# Stepwise mutation of a nanobody against a Thermofilaceae DUF3194 protein

Target, a DUF3194 domain-containing protein from Thermofilaceae: MSRPYFDGVVDLVLQYILKRVEEELPHDPSLQVAVSISMGEDWPYEFSIEVQLDSRVYDRERLEKTVNKIIEEAVKIAEKALREKGLAPLP

Starting nanobody (numbered sequentially, like the target): EVQLVESGGGLVQPGGSLRLSCAASGGTDTDYTMGWFRQAPGKEREFVAAIYMEKGITAYADSVKGRFTISADNSKNTAYLQMNSLKPEDTAVYYCAKLRSDGSSDWGQGTLVTVSS

Here is the predicted structure of the unmutated complex.
Amino acid sequence: MSRPYFDGVVDLVLQYILKRVEEELPHDPSLQVAVSISMGEDWPYEFSIEVQLDSRVYDRERLEKTVNKIIEEAVKIAEKALREKGLAPLP
Amino acid sequence: EVQLVESGGGLVQPGGSLRLSCAASGGTDTDYTMGWFRQAPGKEREFVAAIYMEKGITAYADSVKGRFTISADNSKNTAYLQMNSLKPEDTAVYYCAKLRSDGSSDWGQGTLVTVSS
């Protein structure tokens, strides 16, 4: 196992996603969140985030807008964190 | 310094159940996420489930959704992972982690779960 696991980045992104989902879609015990986070095998490491939301309270349009907004924010956070660790290309 | 104490791993037959616990000692904040990750031999560590302790919102990897349930007891800073309908592909070392909004994290030493007939 030689490919690095980027502990701080995945952790940061996951915590951010969960906090932001609750802020945007509060008080929904039916809310289901599926998160997939992956990293490419070689430099420059590609960072990929997938989020799916399912709710009996909020309609599909609201869920899709929320996912798109949070993914955009999370990608920026991940890219910044990777640059600070020297694991992403400079802009 | 936060210490994480994991328990509940073991050997189980396919279709069986196990319950993992992770207790965090130290700290008084509730603005953190408790998560479970797993790593099978020769594979990358992967996300399994997480719970945002303050609000109770949960997330699951697609591969465990509907079979695993994460829950929490905030008064004890403890998260639980109920694993049902276990499959051989669930075999891994399971790690708990305390994840904070500042990007810092603490990790347990892992507990082995083996699903085999």

All structures were predicted, and effects on binding were inferred from those models rather than measured.

## Step 1: Y52F and L99F

With Y52F and L99F in place, predicted binding fell far below that of the parent (the best design so far, here the starting one). In the parent, Y52 in CDR2 lay against target K19, and L99 in CDR3 against target D11. The variant could not be placed reliably on the target, so the effects of removing a hydroxyl and enlarging the leucine could not be separated.

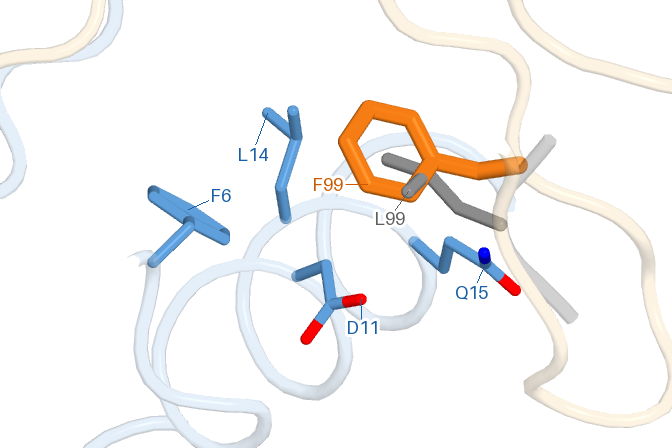
L99F near target F6, D11, L14 and Q15, with the old side chain gray, the new one orange and target residues blue. Throughout, dashed lines are the polar contacts of just the one model drawn; the text counts only contacts that most of the models share.

## Step 2: S105I

The S105I mutant was predicted to be strongly affinity-reducing. S105 in CDR3 had touched target D11 and formed a hydrogen bond with it. Isoleucine cannot make that side-chain bond and would put a branched hydrocarbon beside a carboxylate, which may explain why no dependable complex emerged.

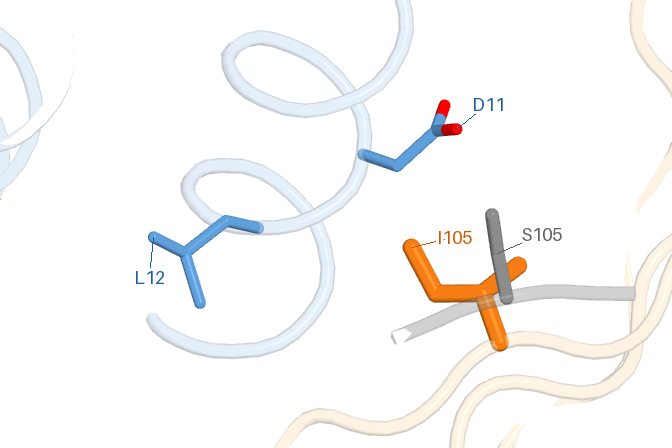
S105I near target D11 and L12.

## Step 3: Y32P and Y52K

With Y32P and Y52K introduced, modelled affinity fell. Y32 in CDR1 had only grazed target Q15, while Y52 had rested on target K19. The variant's position was uncertain. Proline could have distorted CDR1, or the new lysine could have repelled K19.

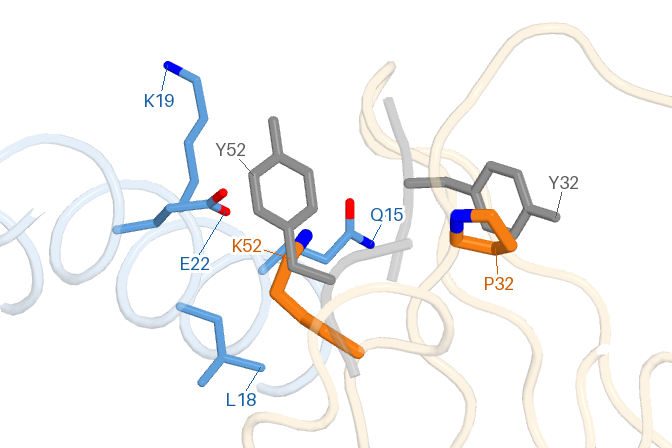
Y32P and Y52K near target Q15, L18, K19 and E22.

## Step 4: T33S and D102Y

As a result of T33S and D102Y, predicted affinity increased greatly, and this variant became the parent. S33 in CDR1 lacked threonine's methyl group but kept both hydrogen bonds to target Q15, one through its own backbone. In CDR3, D102 had brushed target L12, whereas Y102 made no consistent contact.

In the binder's framework, F37 gained contact with target L14, and R45 lost contact with target Y5. These modest changes did not explain so large a gain, and neither mutation could be credited alone.

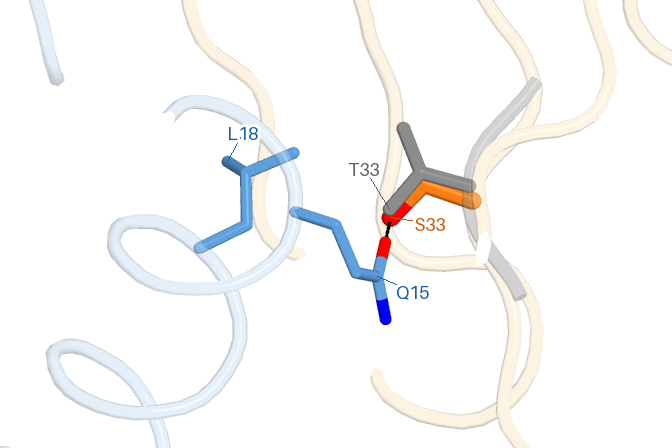
T33S near target Q15 and L18.

## Step 5: I57R

Swapping in I57R gave a stronger predicted binder, which became the parent and also carried T33S and D102Y. In CDR2, I57 had simply leaned on target E22. R57 kept that contact, added a salt bridge to E22, reached target L31, and formed hydrogen bonds to the backbone of target D28 and L31.

Arginine's long chain and charged, hydrogen-donating tip appeared well suited to linking the helical glutamate with the neighbouring loop. Binder A59 also gained contact with target L18, while binder Y52 lost its contacts with target L18 and E22.

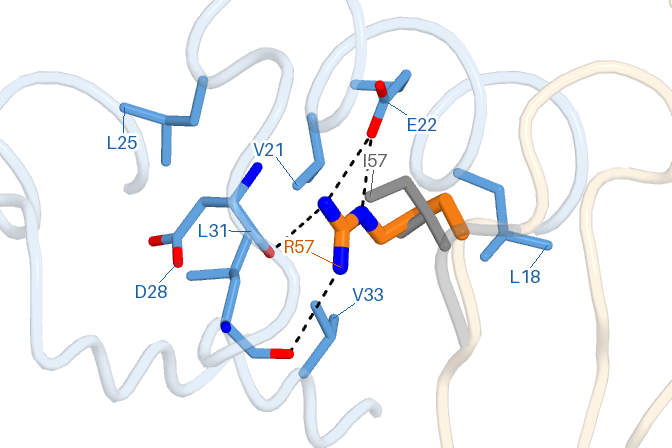
I57R near target L18, V21, E22, L25, D28, L31 and V33.

## Step 6: T58F and L99R

The T58F/L99R variant was predicted to bind much less strongly than the parent. T58 in CDR2 had made only glancing contact with target L18 and V33, while L99 had sat against target D11 and L14. No reliable binding geometry was found. Arginine might have paired with D11 but would have suited the nonpolar L14 poorly, and the bulk of F58 may also have mattered.

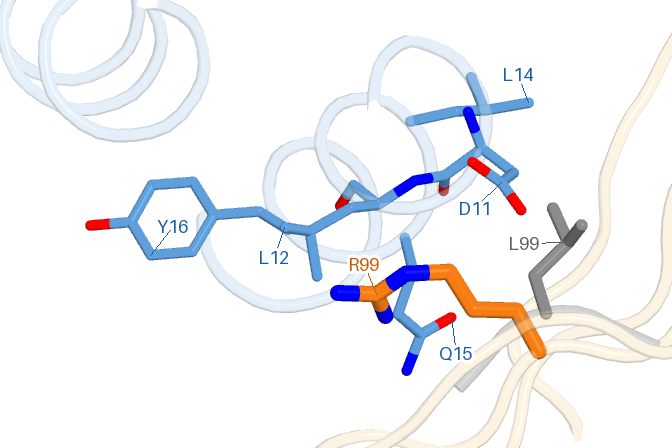
L99R, overlaid on the parent's pose, near target D11, L12, L14, Q15 and Y16.

## Step 7: Y32F and T58E

With Y32F and T58E in place, predicted binding stayed about level, and the parent was retained. F32 grazed target Q15 just as Y32 had, and E58 stayed at the fringe of target L18 and V33. Framework K65 gained a salt bridge to target D54 without evident benefit. Both mutated positions seemed peripheral enough to tolerate these substitutions.

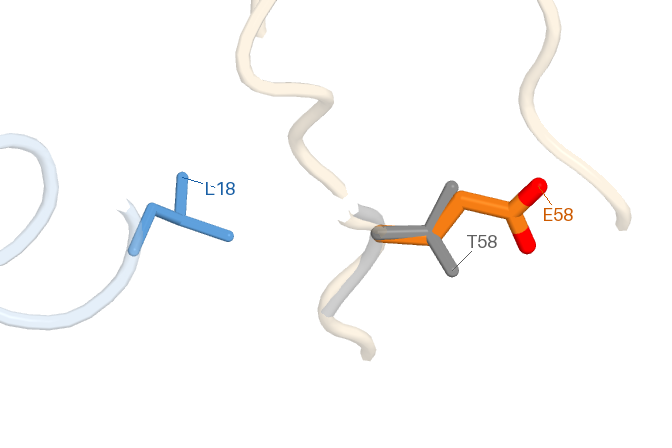
T58E near target L18.

## Step 8: R57K and S101P

The R57K/S101P mutant was classed as strongly affinity-reducing in the prediction, and its placement was unreliable. Lysine kept the charge of R57 but lacked the broad guanidinium group suited to engaging target E22, D28 and L31 together. Proline removed the hydroxyl from S101, a CDR3 residue that had formed a hydrogen bond with target Q15. Either change could have been responsible.

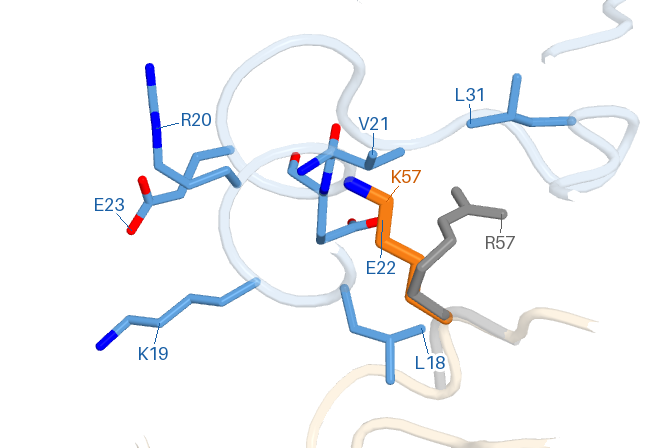
R57K, overlaid on the parent's pose, near target L18, K19, V21, E22 and L31.

## Step 9: D31H and A59F

With D31H and A59F introduced, computed affinity fell sharply. D31 in CDR1 had formed a salt bridge with target K19, and A59 in CDR2 had nestled against target L18 and V33. The model gave no trustworthy arrangement for the variant. Loss of the negative charge and crowding by the phenyl ring were both plausible causes.

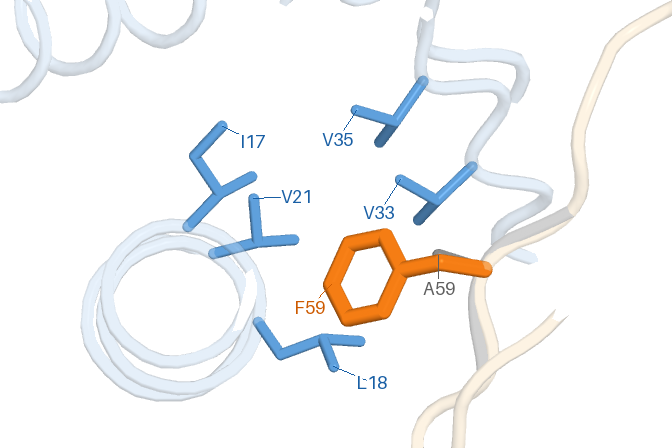
A59F, overlaid on the parent's pose, near target I17, L18, V21, V33 and V35.

## Step 10: Y52D

As a result of Y52D, predicted affinity decreased steeply. Aspartate offered a charge complementary to target K19, yet the complex became poorly defined. This suggested that the broad contact between the tyrosine and K19 was worth more than a possible ion pair from a short side chain.

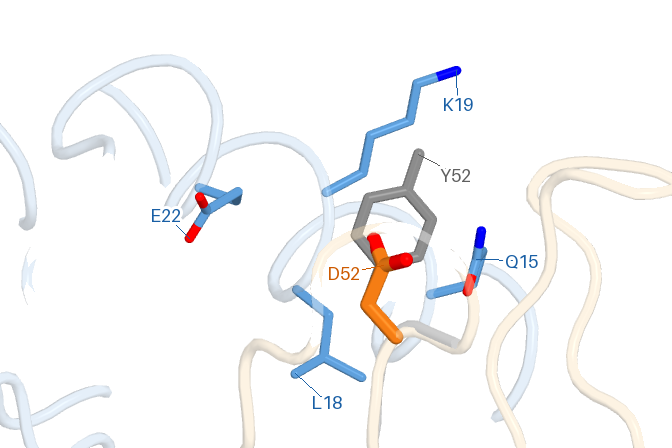
Y52D, overlaid on the parent's pose, near target Q15, L18, K19 and E22.

## Step 11: Y52H

Swapping in Y52H left a much weaker predicted binder, with no settled position on the target. Histidine retained an aromatic ring, but this smaller, more polar one apparently could not replace tyrosine against target K19.

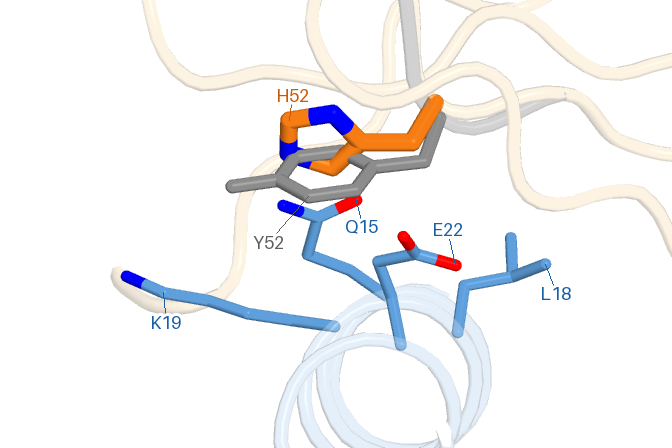
Y52H, overlaid on the parent's pose, near target Q15, L18, K19 and E22.

## Step 12: T58R and S105K

In the model, the T58R/S105K variant seemed to bind less strongly than the parent. R58, like T58, only skimmed target L18 and V33. K105 replaced the serine's hydrogen bond to target D11 with a salt bridge and also touched target D7.

However, binder R57 lost both hydrogen bonds to the backbone of target D28 and L31, and binder S101 lost its bond to target Q15. These losses may have outweighed the new ion pair, though which mutation caused them was unclear.

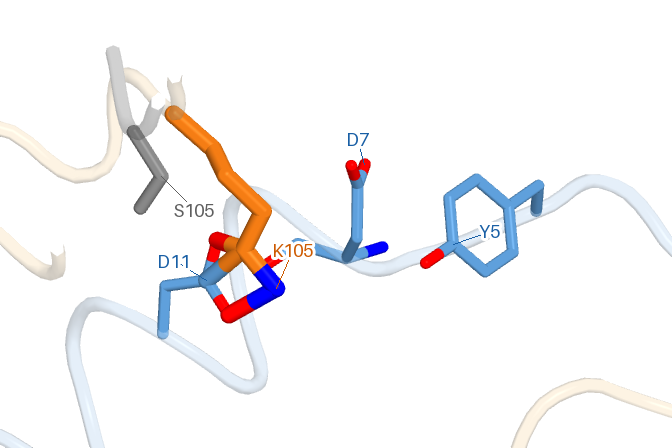
S105K near target Y5, D7 and D11.

## Step 13: Y32D and A59V

With Y32D and A59V in place, predicted binding dropped markedly, and the nanobody could not be positioned with confidence. Valine added bulk where A59 had met target L18 and V33, so this site may have had little spare room. Alternatively, losing the ring of Y32 could have unsettled CDR1 despite its minimal contact with target Q15.

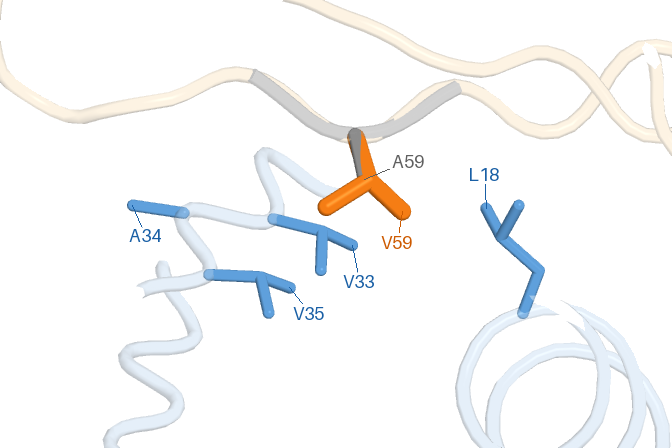
A59V, overlaid on the parent's pose, near target L18, V33, A34 and V35.

## Step 14: Y52R

The Y52R mutant was predicted to be severely affinity-reducing and yielded no credible complex. Arginine replaced the ring that had lain on target K19 with a like charge. Repulsion may have contributed, but the aspartate and histidine results pointed to the loss of tyrosine itself as the shared problem.

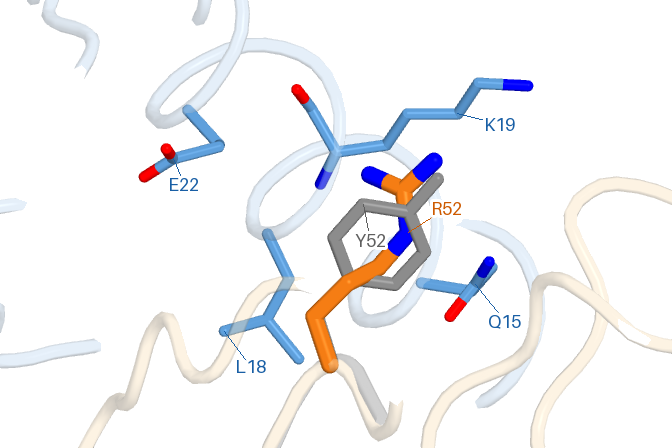
Y52R, overlaid on the parent's pose, near target Q15, L18, K19 and E22.

## Step 15: Y52K

With Y52K introduced alone, modelled affinity fell steeply and the binding geometry was again uncertain. Like arginine, lysine offered a flexible, positively charged chain where a flat ring had met target K19. The mutation was thus unfavorable even without the Y32P that accompanied it in step 3.

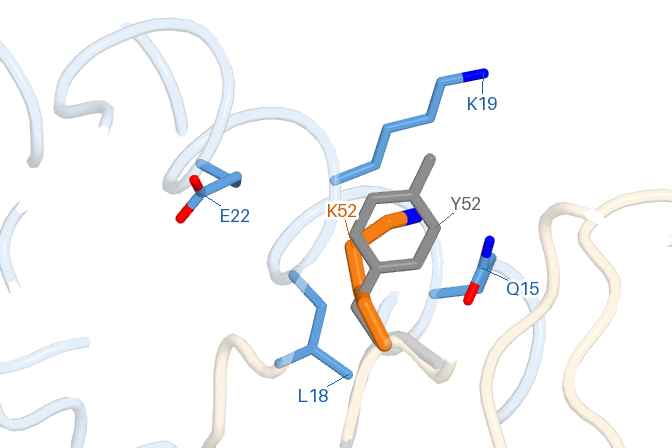
Y52K, overlaid on the parent's pose, near target Q15, L18, K19 and E22.

## Step 16: Y52R and R57T

As a result of Y52R and R57T, computed affinity decreased greatly, with no dependable placement. The pair removed the ring against target K19 and the arginine that had engaged target E22, D28 and L31. Because Y52R alone had already caused a large loss, the cost of R57T could not be judged.

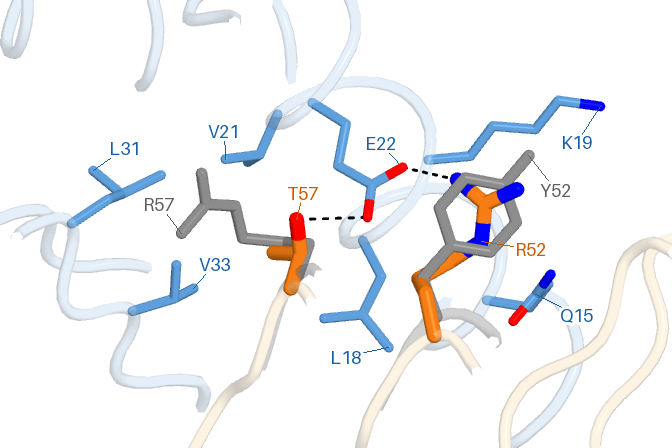
Y52R and R57T near target Q15, L18, K19, V21, E22, L31 and V33.

## Step 17: L99K

Swapping in L99K produced a far weaker predicted binder whose position was unresolved. L99 had touched both target D11 and L14, and the chance of a salt bridge to D11 did not compensate for its removal. Together with the earlier variants containing phenylalanine or arginine here, this suggested a need for a nonpolar side chain of moderate size.

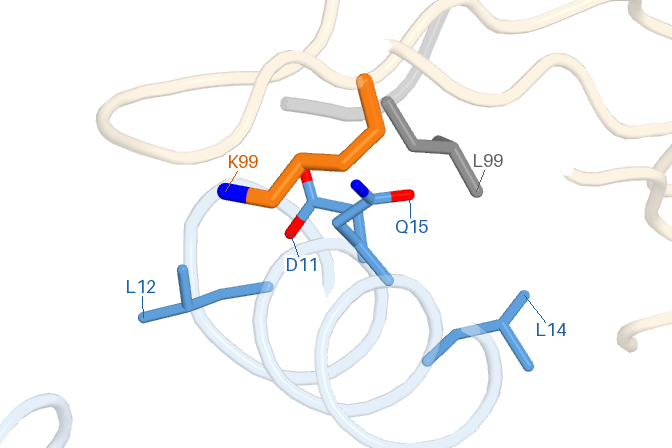
L99K, overlaid on the parent's pose, near target D11, L12, L14 and Q15.

## Step 18: S101H

The S101H variant appeared, by prediction, to bind much less strongly than the parent. H101 kept the hydrogen bond to target Q15 and added contact with Q15 and K19, while binder R57 lost its bond to the backbone of target L31. The larger ring may have shifted the fit, but these contacts did not account for the size of the drop.

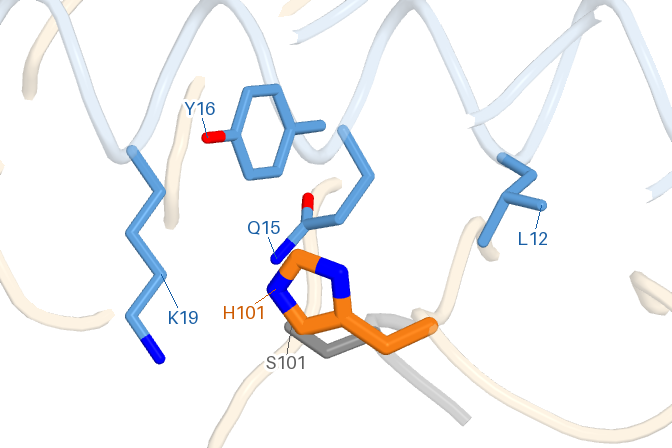
S101H near target L12, Q15, Y16 and K19.

## Resulting design

The best design came from step 5 and carried T33S, I57R and D102Y. It had a confidently modelled interface and was predicted to bind far better than the starting nanobody.

Final sequence: EVQLVESGGGLVQPGGSLRLSCAASGGTDTDYSMGWFRQAPGKEREFVAAIYMEKGRTAYADSVKGRFTISADNSKNTAYLQMNSLKPEDTAVYYCAKLRSYGSSDWGQGTLVTVSS

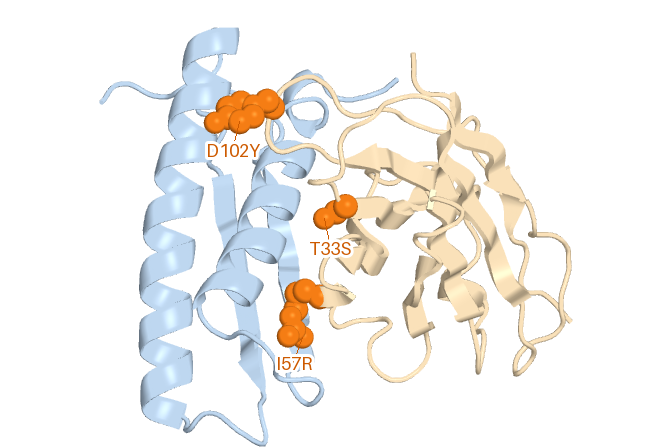
The whole final complex, with the target pale blue, the binder pale orange and the side chains that differ from the start as orange spheres.

## What the predictions favored

Along the target's helical face, the predictions favored small hydroxyl-bearing residues at binder positions 33, 101 and 105, which formed hydrogen bonds with target Q15 and D11. They also favored leucine at 99 against target D11 and L14, and tyrosine at 52 against target K19, which made a salt bridge with binder D31. Arginine at 57, linking target E22 to the D28 and L31 backbone, was the only gain traced to a single mutation. Alanine appeared to suit position 59 beside target L18 and V33, although larger residues were tried only alongside other mutations.

The binder's framework supplied further contacts that no mutation tested. F37, R45, F47 and W107 together covered target F6, L14 and V35, and Y60 paired backbone to backbone with the target strand at V33 and V35. E44 formed a salt bridge with target R3 but lay near the like-charged target E41.

The predictions argued against replacing Y52, placing positive charge at 99, or enlarging the serines at 101 and 105. Extra contacts or salt bridges did not ensure a better design, and the variants that added them while losing hydrogen bonds from R57 fared worse.